The target is thioredoxin from Eubacteriales: MVKEILSGQFEREVLGAAKPVVADFWAPWCGYCRRMAPMFDRLEQQYGDKIDFVKINVDEHGDVAQRYNVDTIPRLVLFVGGEERSQASNPASQAEAEDWLKANGVL

The starting design is a 91-residue minibinder: NVLRFSGMSEEELEEAVREALRIYGNEEVFRKLKEMKEVLKRLPPEERREEFRRFMRELRREGLLANVNSPIFFELMYEYQLMLIERDERR

A model of the two together, with the target as the first chain:
Amino acid sequence: MVKEILSGQFEREVLGAAKPVVADFWAPWCGYCRRMAPMFDRLEQQYGDKIDFVKINVDEHGDVAQRYNVDTIPRLVLFVGGEERSQASNPASQAEAEDWLKANGVL
Amino acid sequence: NVLRFSGMSEEELEEAVREALRIYGNEEVFRKLKEMKEVLKRLPPEERREEFRRFMRELRREGLLANVNSPIFFELMYEYQLMLIERDERR
């Protein structure tokens, strides 16, 4: 199940994670974010043993969004070893997200 | 020039603003945003963003809007203003 990052959890759960982390930066008012959620759930179901999949509500984590230059949503950000490796803005399909992960060496 | 938020249509942008205000504000804020459009129309475009930032601070100070410290939330609300102004100018 995709984990929602709560107040105070970003450093430990994302930057301190042992596996690669894919973070979905989203907001509850964002229609495209809601449309992407089923695809993100499917990615977790398929690859959750290899990659941690989390959600970050930008309205609750404005500092994190600013830190990583997330200025549009939905946006996926890949973290490996506590460092940002890549971002994907509003991927159009599960295949597009998978290709992005493969290109970045985590699939 | 209006920056479209994640490629939203005008209808999608308005729906996002309504949902954001359901969560963080109320119908009075939605009305005040419409009134603020008239204020912004009278300003040179380059002064609008800062004036809108002051307006948003005042809403939070008055307790009408939750204290959401998010640049993306600000941009959503500001994009809505620019959309309303542009729509008026097409008439």

The site comprises the target's loop residues Pro28, Trp29, Cys30, Val58, Asp59 and Val70 through Ile73, with helical Tyr32, Arg35 and Gly62. The binder meets it with helix 1, helix 4 and adjoining loops. All structures and binding effects are computational predictions, with no experimental measurement behind them. Each mutant is made from the baseline, the best design so far, and substitutions are always in the binder.

The first mutant changes methionine 8 to phenylalanine, isoleucine 72 to valine and leucine 76 to methionine. Met8, in a loop, grazes the target's Tyr32. On helix 4, Ile72 lies against the target's Trp29, Val58, Val70 and Ile73, and Leu76 against Trp29. This binder is predicted to outperform the starting design and becomes the baseline. Phe8 packs on Tyr32, Val72 trades the target's Val70 for Asp71, and Met76 stays on Trp29. The binder's Glu12 gains a salt bridge to Arg35, and its Pro71 reaches Gly62. Aromatic packing and charge pairing may both help, but no substitution can be credited alone.

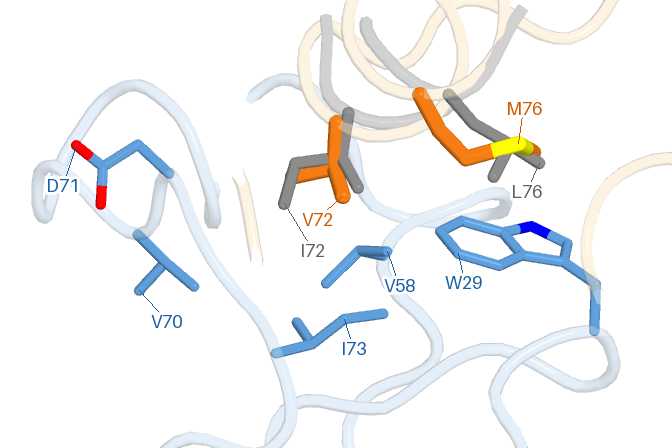
Isoleucine 72 to valine and leucine 76 to methionine near the target's Trp29, Val58 and Ile73, with old side chains gray, new ones orange and target residues blue. These views use one predicted model apiece and draw its polar contacts as dashes; only those that persist from model to model count as bonds in the text.

The next mutant changes glutamate 15 to asparagine, alanine 16 to glycine and valine 72 to aspartate. On helix 1, Glu15 has no stable partner and Ala16 touches the target's Trp29, while Val72 sits in the patch around Trp29 and Val58. The model estimates sharply diminished binding. No reliable pose emerges. Burying a carboxylate among nonpolar groups is probably costly, and glycine may loosen the helix.

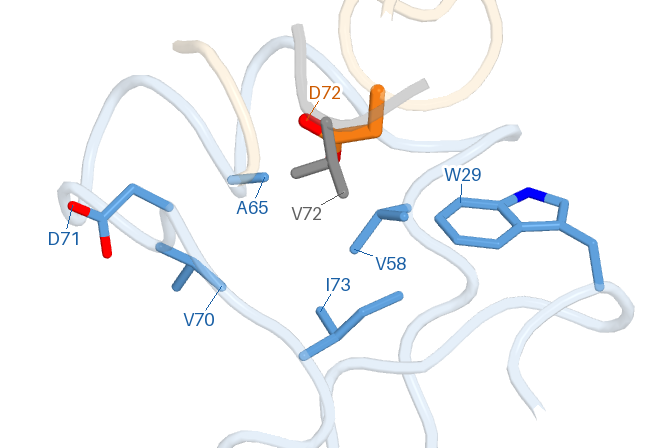
Valine 72 to aspartate among the target's Trp29, Val58, Val70 and Ile73.

Tyrosine 24 to valine is paired with asparagine 69 to proline. Tyr24, on helix 1, hydrogen-bonds to and rests against the target's Asp59, and loop residue Asn69 brushes Gly62. With these substitutions, predicted affinity falls steeply. Neither new residue holds a contact. The binder's Val68, Ser70 and Pro71 lose their hold on Asp59, the Val58 backbone and Gly62, although Pro71 finds the target's Ala65 and Val72 its Thr72. Valine cannot replace the tyrosine's hydrogen bond, and proline may distort the loop.

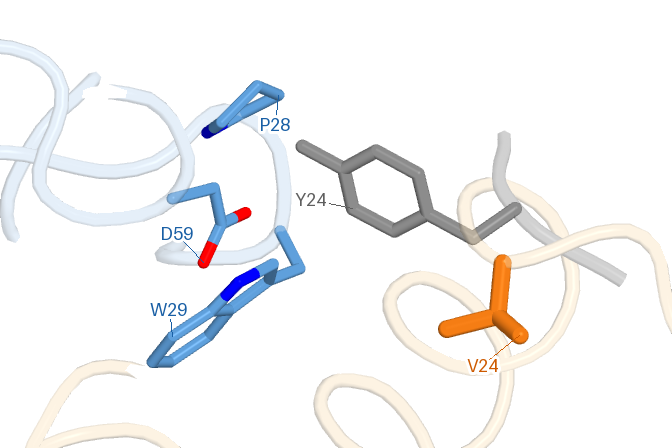
Tyrosine 24 to valine beside the target's Pro28, Trp29 and Asp59.

Glutamate 12 to aspartate, tyrosine 24 to isoleucine and methionine 76 to tryptophan come next. Glu12, on helix 1, engages the target's Tyr32 and Arg35, Tyr24 holds Asp59, and Met76 touches Trp29. The mutant is predicted to bind much worse. Asp12 only skims Tyr32, Ile24 only skims Trp29, and the pose shifts, with Trp76 spreading across the target's Trp29, Cys30 and Ile73. The wider nonpolar contact apparently cannot offset the lost polar bonds.

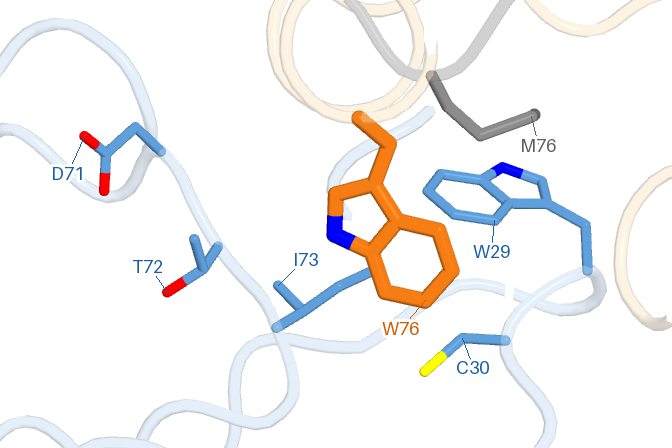
Methionine 76 to tryptophan near the target's Trp29, Cys30 and Ile73.

Another mutant combines arginine 22 to glutamate, tyrosine 24 to aspartate and methionine 76 to alanine. Arg22 makes no lasting contact, whereas Tyr24 and Met76 meet the target's Asp59 and Trp29. This binder greatly underperforms the baseline in the prediction. Its placement is uncertain. Asp24 would set one negative charge near another, and alanine would cover less of Trp29.

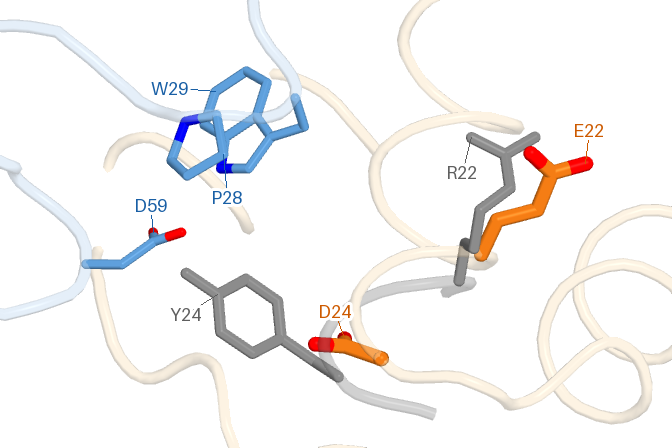
Tyrosine 24 to aspartate and arginine 22 to glutamate, with the target's Pro28, Trp29 and Asp59.

Helix 1 then takes glutamate 12 to glutamine, glutamate 19 to methionine and alanine 20 to valine. Glu12 pairs with the target's Arg35 and bonds to Tyr32, and the other two lie against Trp29. The model estimates a large loss of binding. It cannot place the binder confidently. Neutral glutamine cannot form the salt bridge, and branched valine may crowd the tryptophan.

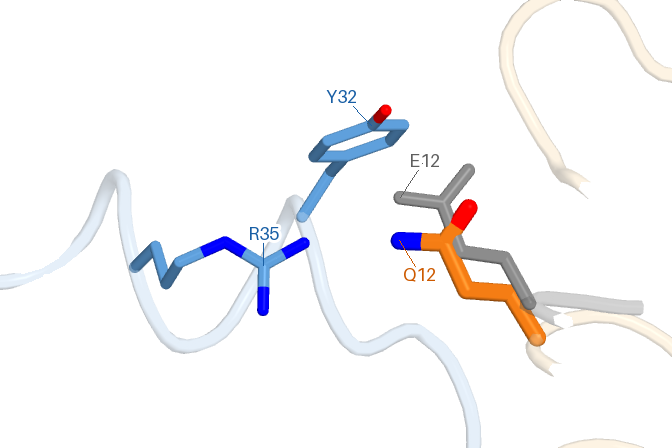
Glutamate 12 to glutamine beside the target's Tyr32 and Arg35.

Glutamate 15 to leucine and alanine 20 to leucine accompany serine 70 to glutamate. Glu15 has no steady partner, Ala20 touches the target's Trp29, and loop residue Ser70 hydrogen-bonds to the Val58 backbone and Asp59. With these changes, computed affinity drops sharply. There is no dependable pose. Leu20 may be too large, and Glu70 would replace a hydrogen-bond donor with a charge that repels Asp59.

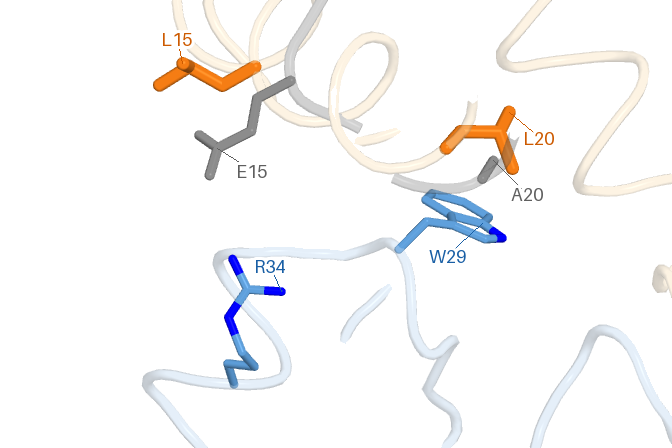
Alanine 20 to leucine and glutamate 15 to leucine, overlaid on the baseline pose with the target's Trp29 and Arg34.

Glutamate 15 to asparagine returns with phenylalanine 73 to tryptophan and methionine 76 to glutamine. Glu15 is unengaged, and both helix 4 residues rest on the target's Trp29. The mutant is expected to bind far worse. Trp73 and Gln76 still touch Trp29 and Asn15 remains free, so the contacts do not explain the loss. Added bulk at 73 or polarity at 76 may suit the indole ring poorly.

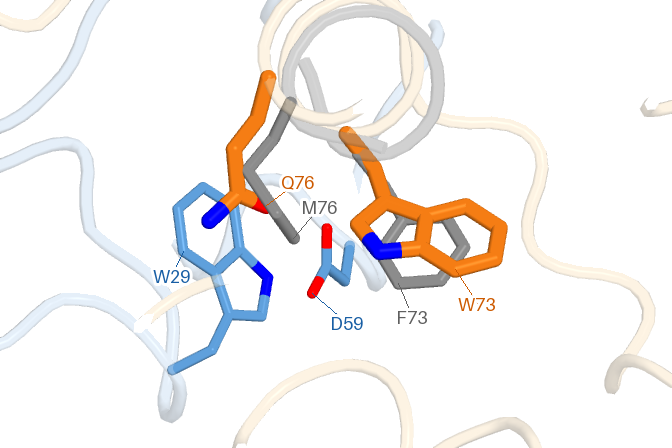
Phenylalanine 73 to tryptophan and methionine 76 to glutamine near the target's Trp29 and Asp59.

Helix 4 next receives proline 71 to aspartate, phenylalanine 73 to leucine and methionine 76 to glutamine. Pro71 lies on the target's Gly62, and the others on Trp29. This binder is predicted to underperform the baseline. Its Asp71 hydrogen-bonds to the target's Gln66, and Leu73 and Gln76 stay on Trp29, but Ser70 gives up its bond to the Val58 backbone and leans on Asp59. A polar residue at 76 may again be a liability.

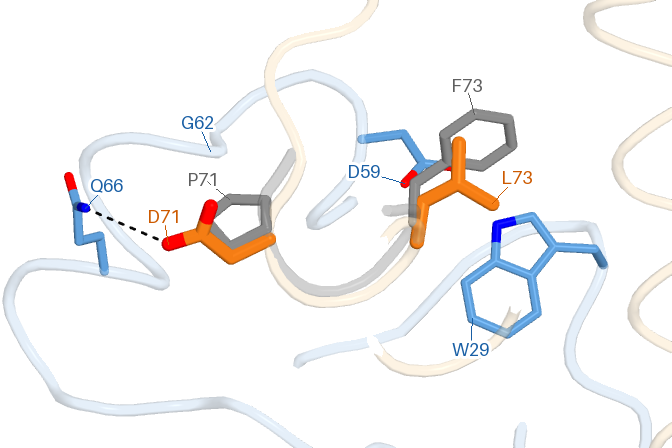
Phenylalanine 73 to leucine and proline 71 to aspartate, with the target's Trp29, Asp59, Gly62 and Gln66.

Valine 68 to isoleucine is paired with proline 71 to glycine. Loop residue Val68 touches the target's Asp59, and Pro71 touches Gly62. The model estimates improved binding, and this mutant becomes the baseline. Ile68 stays against Asp59, while Gly71 has no stable contact. The larger isoleucine may fit more snugly, or glycine may relax the nearby backbone, but the contacts do not settle the cause.

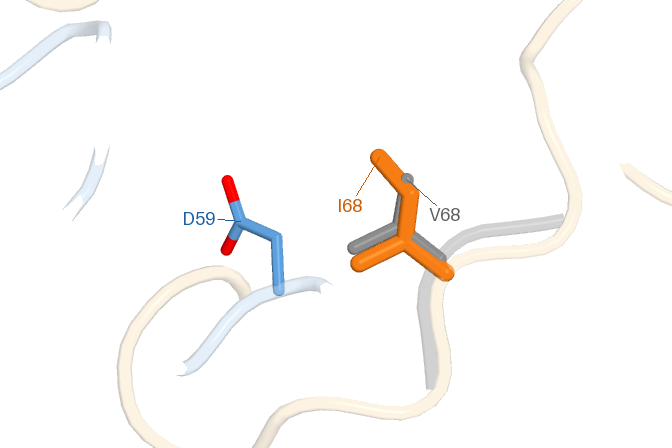
Valine 68 to isoleucine beside the target's Asp59.

Phenylalanine 8 to isoleucine, tyrosine 24 to leucine and phenylalanine 73 to tyrosine follow. Phe8 rests on the target's Tyr32, Tyr24 bonds to Asp59, and Phe73 now touches both Trp29 and Asp59. With these substitutions, modelled affinity falls a long way. The binding mode is unresolved. Losing an aromatic partner for Tyr32 and a donor for Asp59 could each contribute.

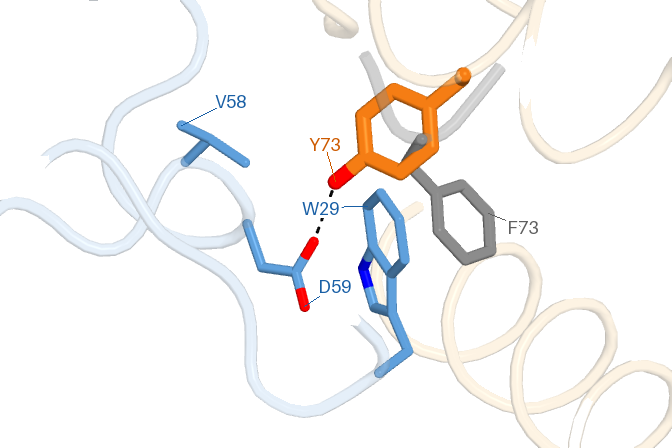
Phenylalanine 73 to tyrosine near the target's Trp29, Val58 and Asp59.

Glutamate 15 to glutamine is combined with phenylalanine 73 to leucine. Glu15 just reaches the target's Arg34, and Phe73 contacts Trp29 and Asp59. The mutant is predicted to bind about as well, and the baseline is unchanged. Gln15 is unengaged and Leu73 keeps Trp29. The binder's Ala16 leaves Trp29, and its Ser70 switches its hydrogen bond from the Val58 backbone to Asp59. Leucine seems an adequate nonpolar substitute, which suggests that the earlier Leu73 mutant suffered from its other substitutions.

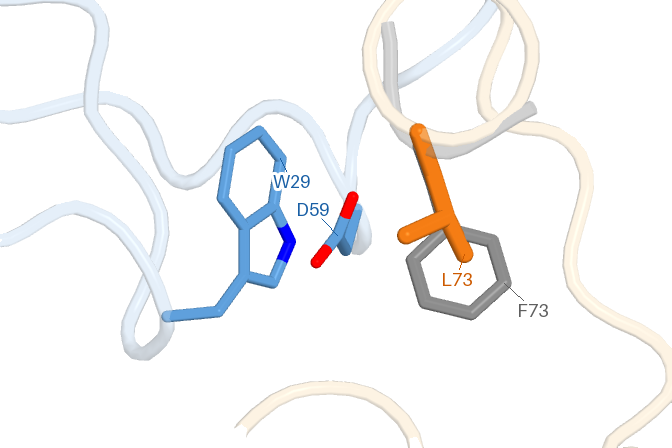
Phenylalanine 73 to leucine beside the target's Trp29 and Asp59.

The next mutant carries lysine 34 to glutamate on helix 2, with glutamate 75 to methionine and tyrosine 78 to phenylalanine on helix 4. None of the old residues has a steady target contact. This binder is predicted to outperform the baseline and replaces it. The new residues also lack such contacts, so the interface offers no explanation. An effect on the binder's own helical packing is possible.

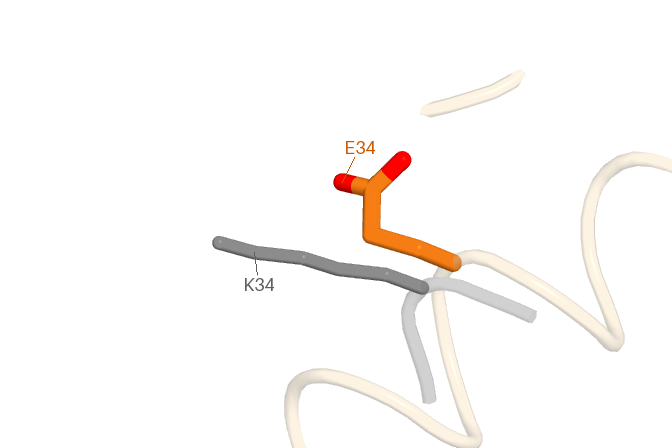
Lysine 34 to glutamate, with no target residue close enough to be drawn.

Alanine 16 to threonine and alanine 20 to leucine join valine 72 to glutamate. All three old residues touch the target's Trp29, and Val72 also meets its Val58, Asp71 and Ile73. The model estimates greatly weakened binding. No trustworthy pose is found. Larger residues on helix 1 probably crowd Trp29, while Glu72 would bring charge into a mostly nonpolar patch.

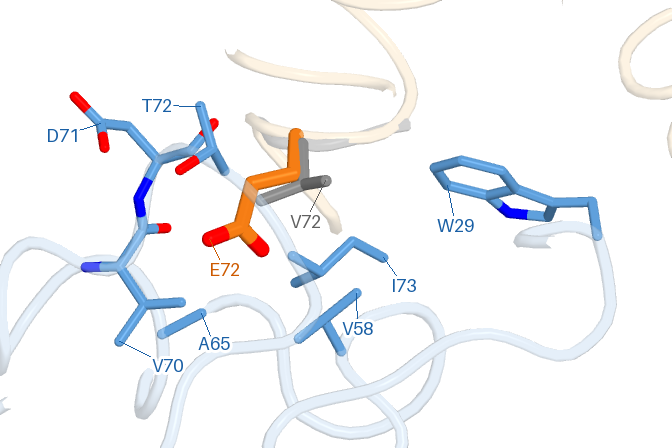
Valine 72 to glutamate, overlaid on the baseline pose among the target's Trp29, Val58, Asp71 and Ile73.

Tyrosine 24 to histidine comes with methionine 76 to alanine and glutamate 79 to arginine. Tyr24 holds the target's Asp59, Met76 touches Trp29, and Glu79 has no stable partner. With these changes, predicted affinity falls markedly. His24 keeps the bond and packing with Asp59, Ala76 still touches Trp29, and Arg79 is free, yet the pose shifts and the binder's Ile68 leaves Asp59. The smaller side chains may preserve their contacts only by pulling the binder out of position.

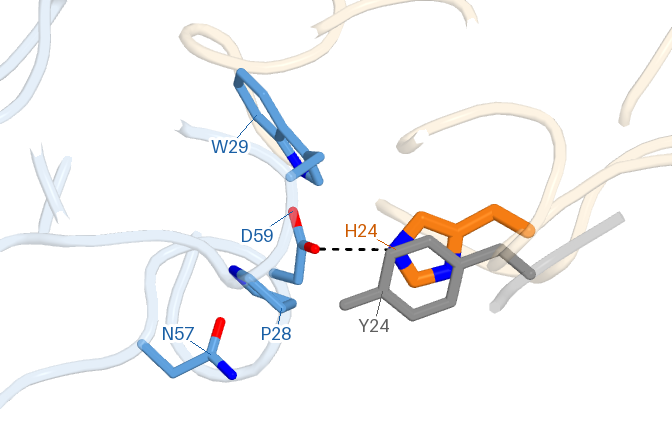
Tyrosine 24 to histidine near the target's Pro28, Trp29, Asn57 and Asp59.

Alanine 20 to glutamine, isoleucine 23 to phenylalanine and isoleucine 68 to arginine are tested together. The old residues lie against the target's Trp29, Pro28 and Asp59, respectively. The mutant is computed to bind much worse. Its pose is indeterminate. Arginine could in principle pair with Asp59, but all three replacements are larger and may overfill the interface.

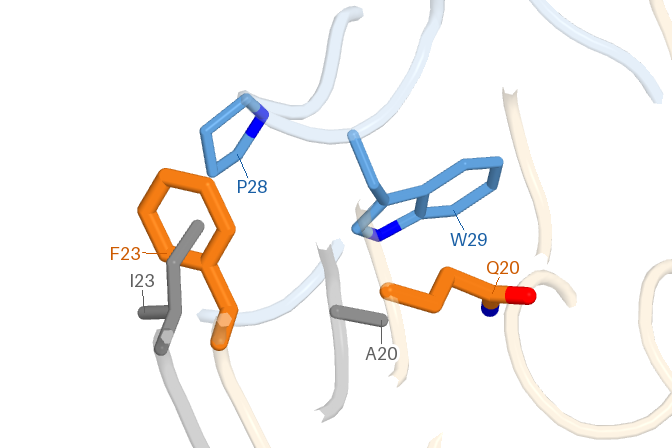
Alanine 20 to glutamine and isoleucine 23 to phenylalanine beside the target's Pro28 and Trp29.

Another mutant changes alanine 16 to methionine, asparagine 69 to serine and phenylalanine 73 to methionine. Ala16 and Phe73 contact the target's Trp29, and Asn69 grazes Gly62. This binder is predicted to fall far short of the baseline. No clear pose results. Met16 may not fit the space that alanine occupies, although the other substitutions could share responsibility.

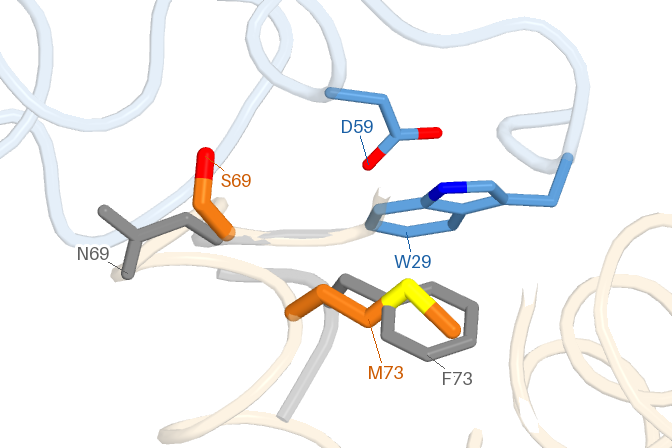
Phenylalanine 73 to methionine and asparagine 69 to serine, with the target's Trp29 and Asp59.

Phenylalanine 8 to asparagine accompanies valine 72 to phenylalanine and phenylalanine 73 to methionine. Phe8 lies on the target's Tyr32, Val72 in the patch around Val58, and Phe73 on Trp29. The model estimates severely diminished binding. Phe72 adds the target's Val70 and Thr72 to its contacts, but Asn8 disengages and Met73 only brushes Trp29 and Asp59. The pose shifts, drawing in the binder's Leu3 and Phe5 while breaking the bonds from Glu12 to Tyr32 and from Ser70 to Val58. The ring at 72 may wedge the binder out of register.

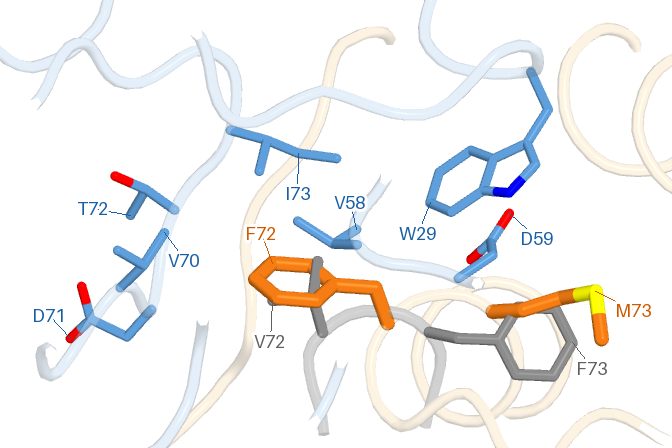
Valine 72 to phenylalanine and phenylalanine 73 to methionine among the target's Trp29, Val58, Asp59 and Ile73.

Tyrosine 24 to glutamate is paired with valine 72 to glutamate. Tyr24 bonds to the target's Asp59, and Val72 contacts its Trp29, Val58, Asp71 and Ile73. With this pair, expected affinity drops steeply. The binder cannot be positioned reliably. Each new carboxylate would sit near a target aspartate, making repulsion a likely cause.

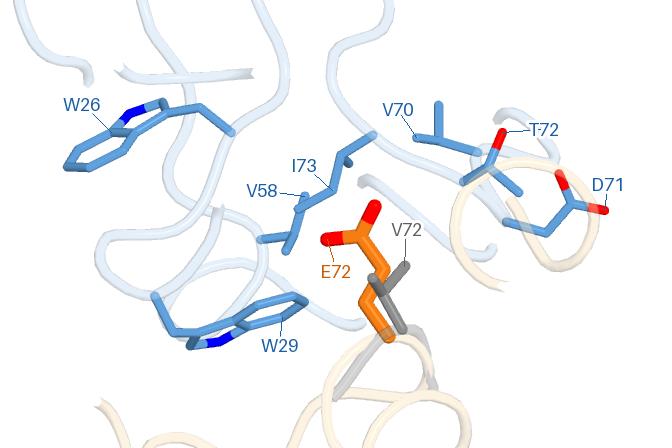
Valine 72 to glutamate, overlaid on the baseline pose near the target's Trp29, Val58, Asp71 and Ile73.

The best design carries Phe8, Glu34, Ile68, Gly71, Val72, Met75, Met76 and Phe78. It has a confidently modelled interface and is predicted to bind far better than the start.

Its sequence is: NVLRFSGFSEEELEEAVREALRIYGNEEVFRKLEEMKEVLKRLPPEERREEFRRFMRELRREGLLANINSGVFFMMMFEYQLMLIERDERR

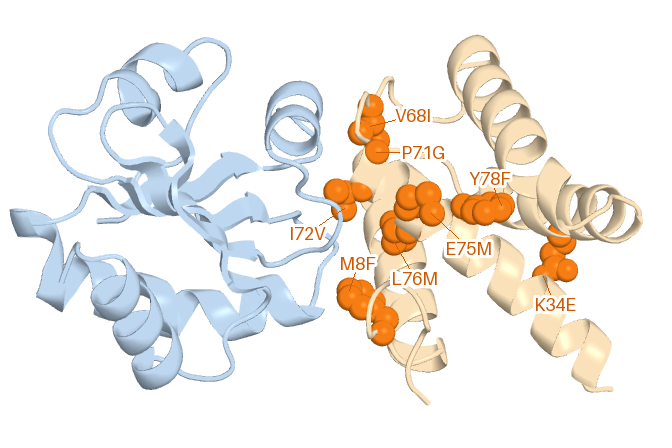
The final complex, with the target pale blue, the binder pale orange and side chains that differ from the start as orange spheres.

The predictions favor a close, mostly nonpolar enclosure of the target's Trp29. On the binder, this means small alanines at 16 and 20 alongside Glu19, a compact aliphatic residue such as valine at 72, phenylalanine or leucine at 73, and methionine at 76. Around that core, the favored design sets Ile23 on the target's Pro28, Phe8 on Tyr32, and Glu12 where it reaches both Tyr32 and Arg35. The target's Asp59 is best served by the ring and hydroxyl of the binder's Tyr24 with Ile68 alongside, while Ser70 bonds to the Val58 backbone.

The predictions disfavor acidic residues at binder positions 24, 70 and 72, added bulk at 16, 20 and 72, a small or polar residue at 76, and every tested replacement for Tyr24. Because substitutions come in groups, these preferences are inferences, but together they suggest that preserving the fit around the target's Trp29 and Asp59 matters more than adding contacts.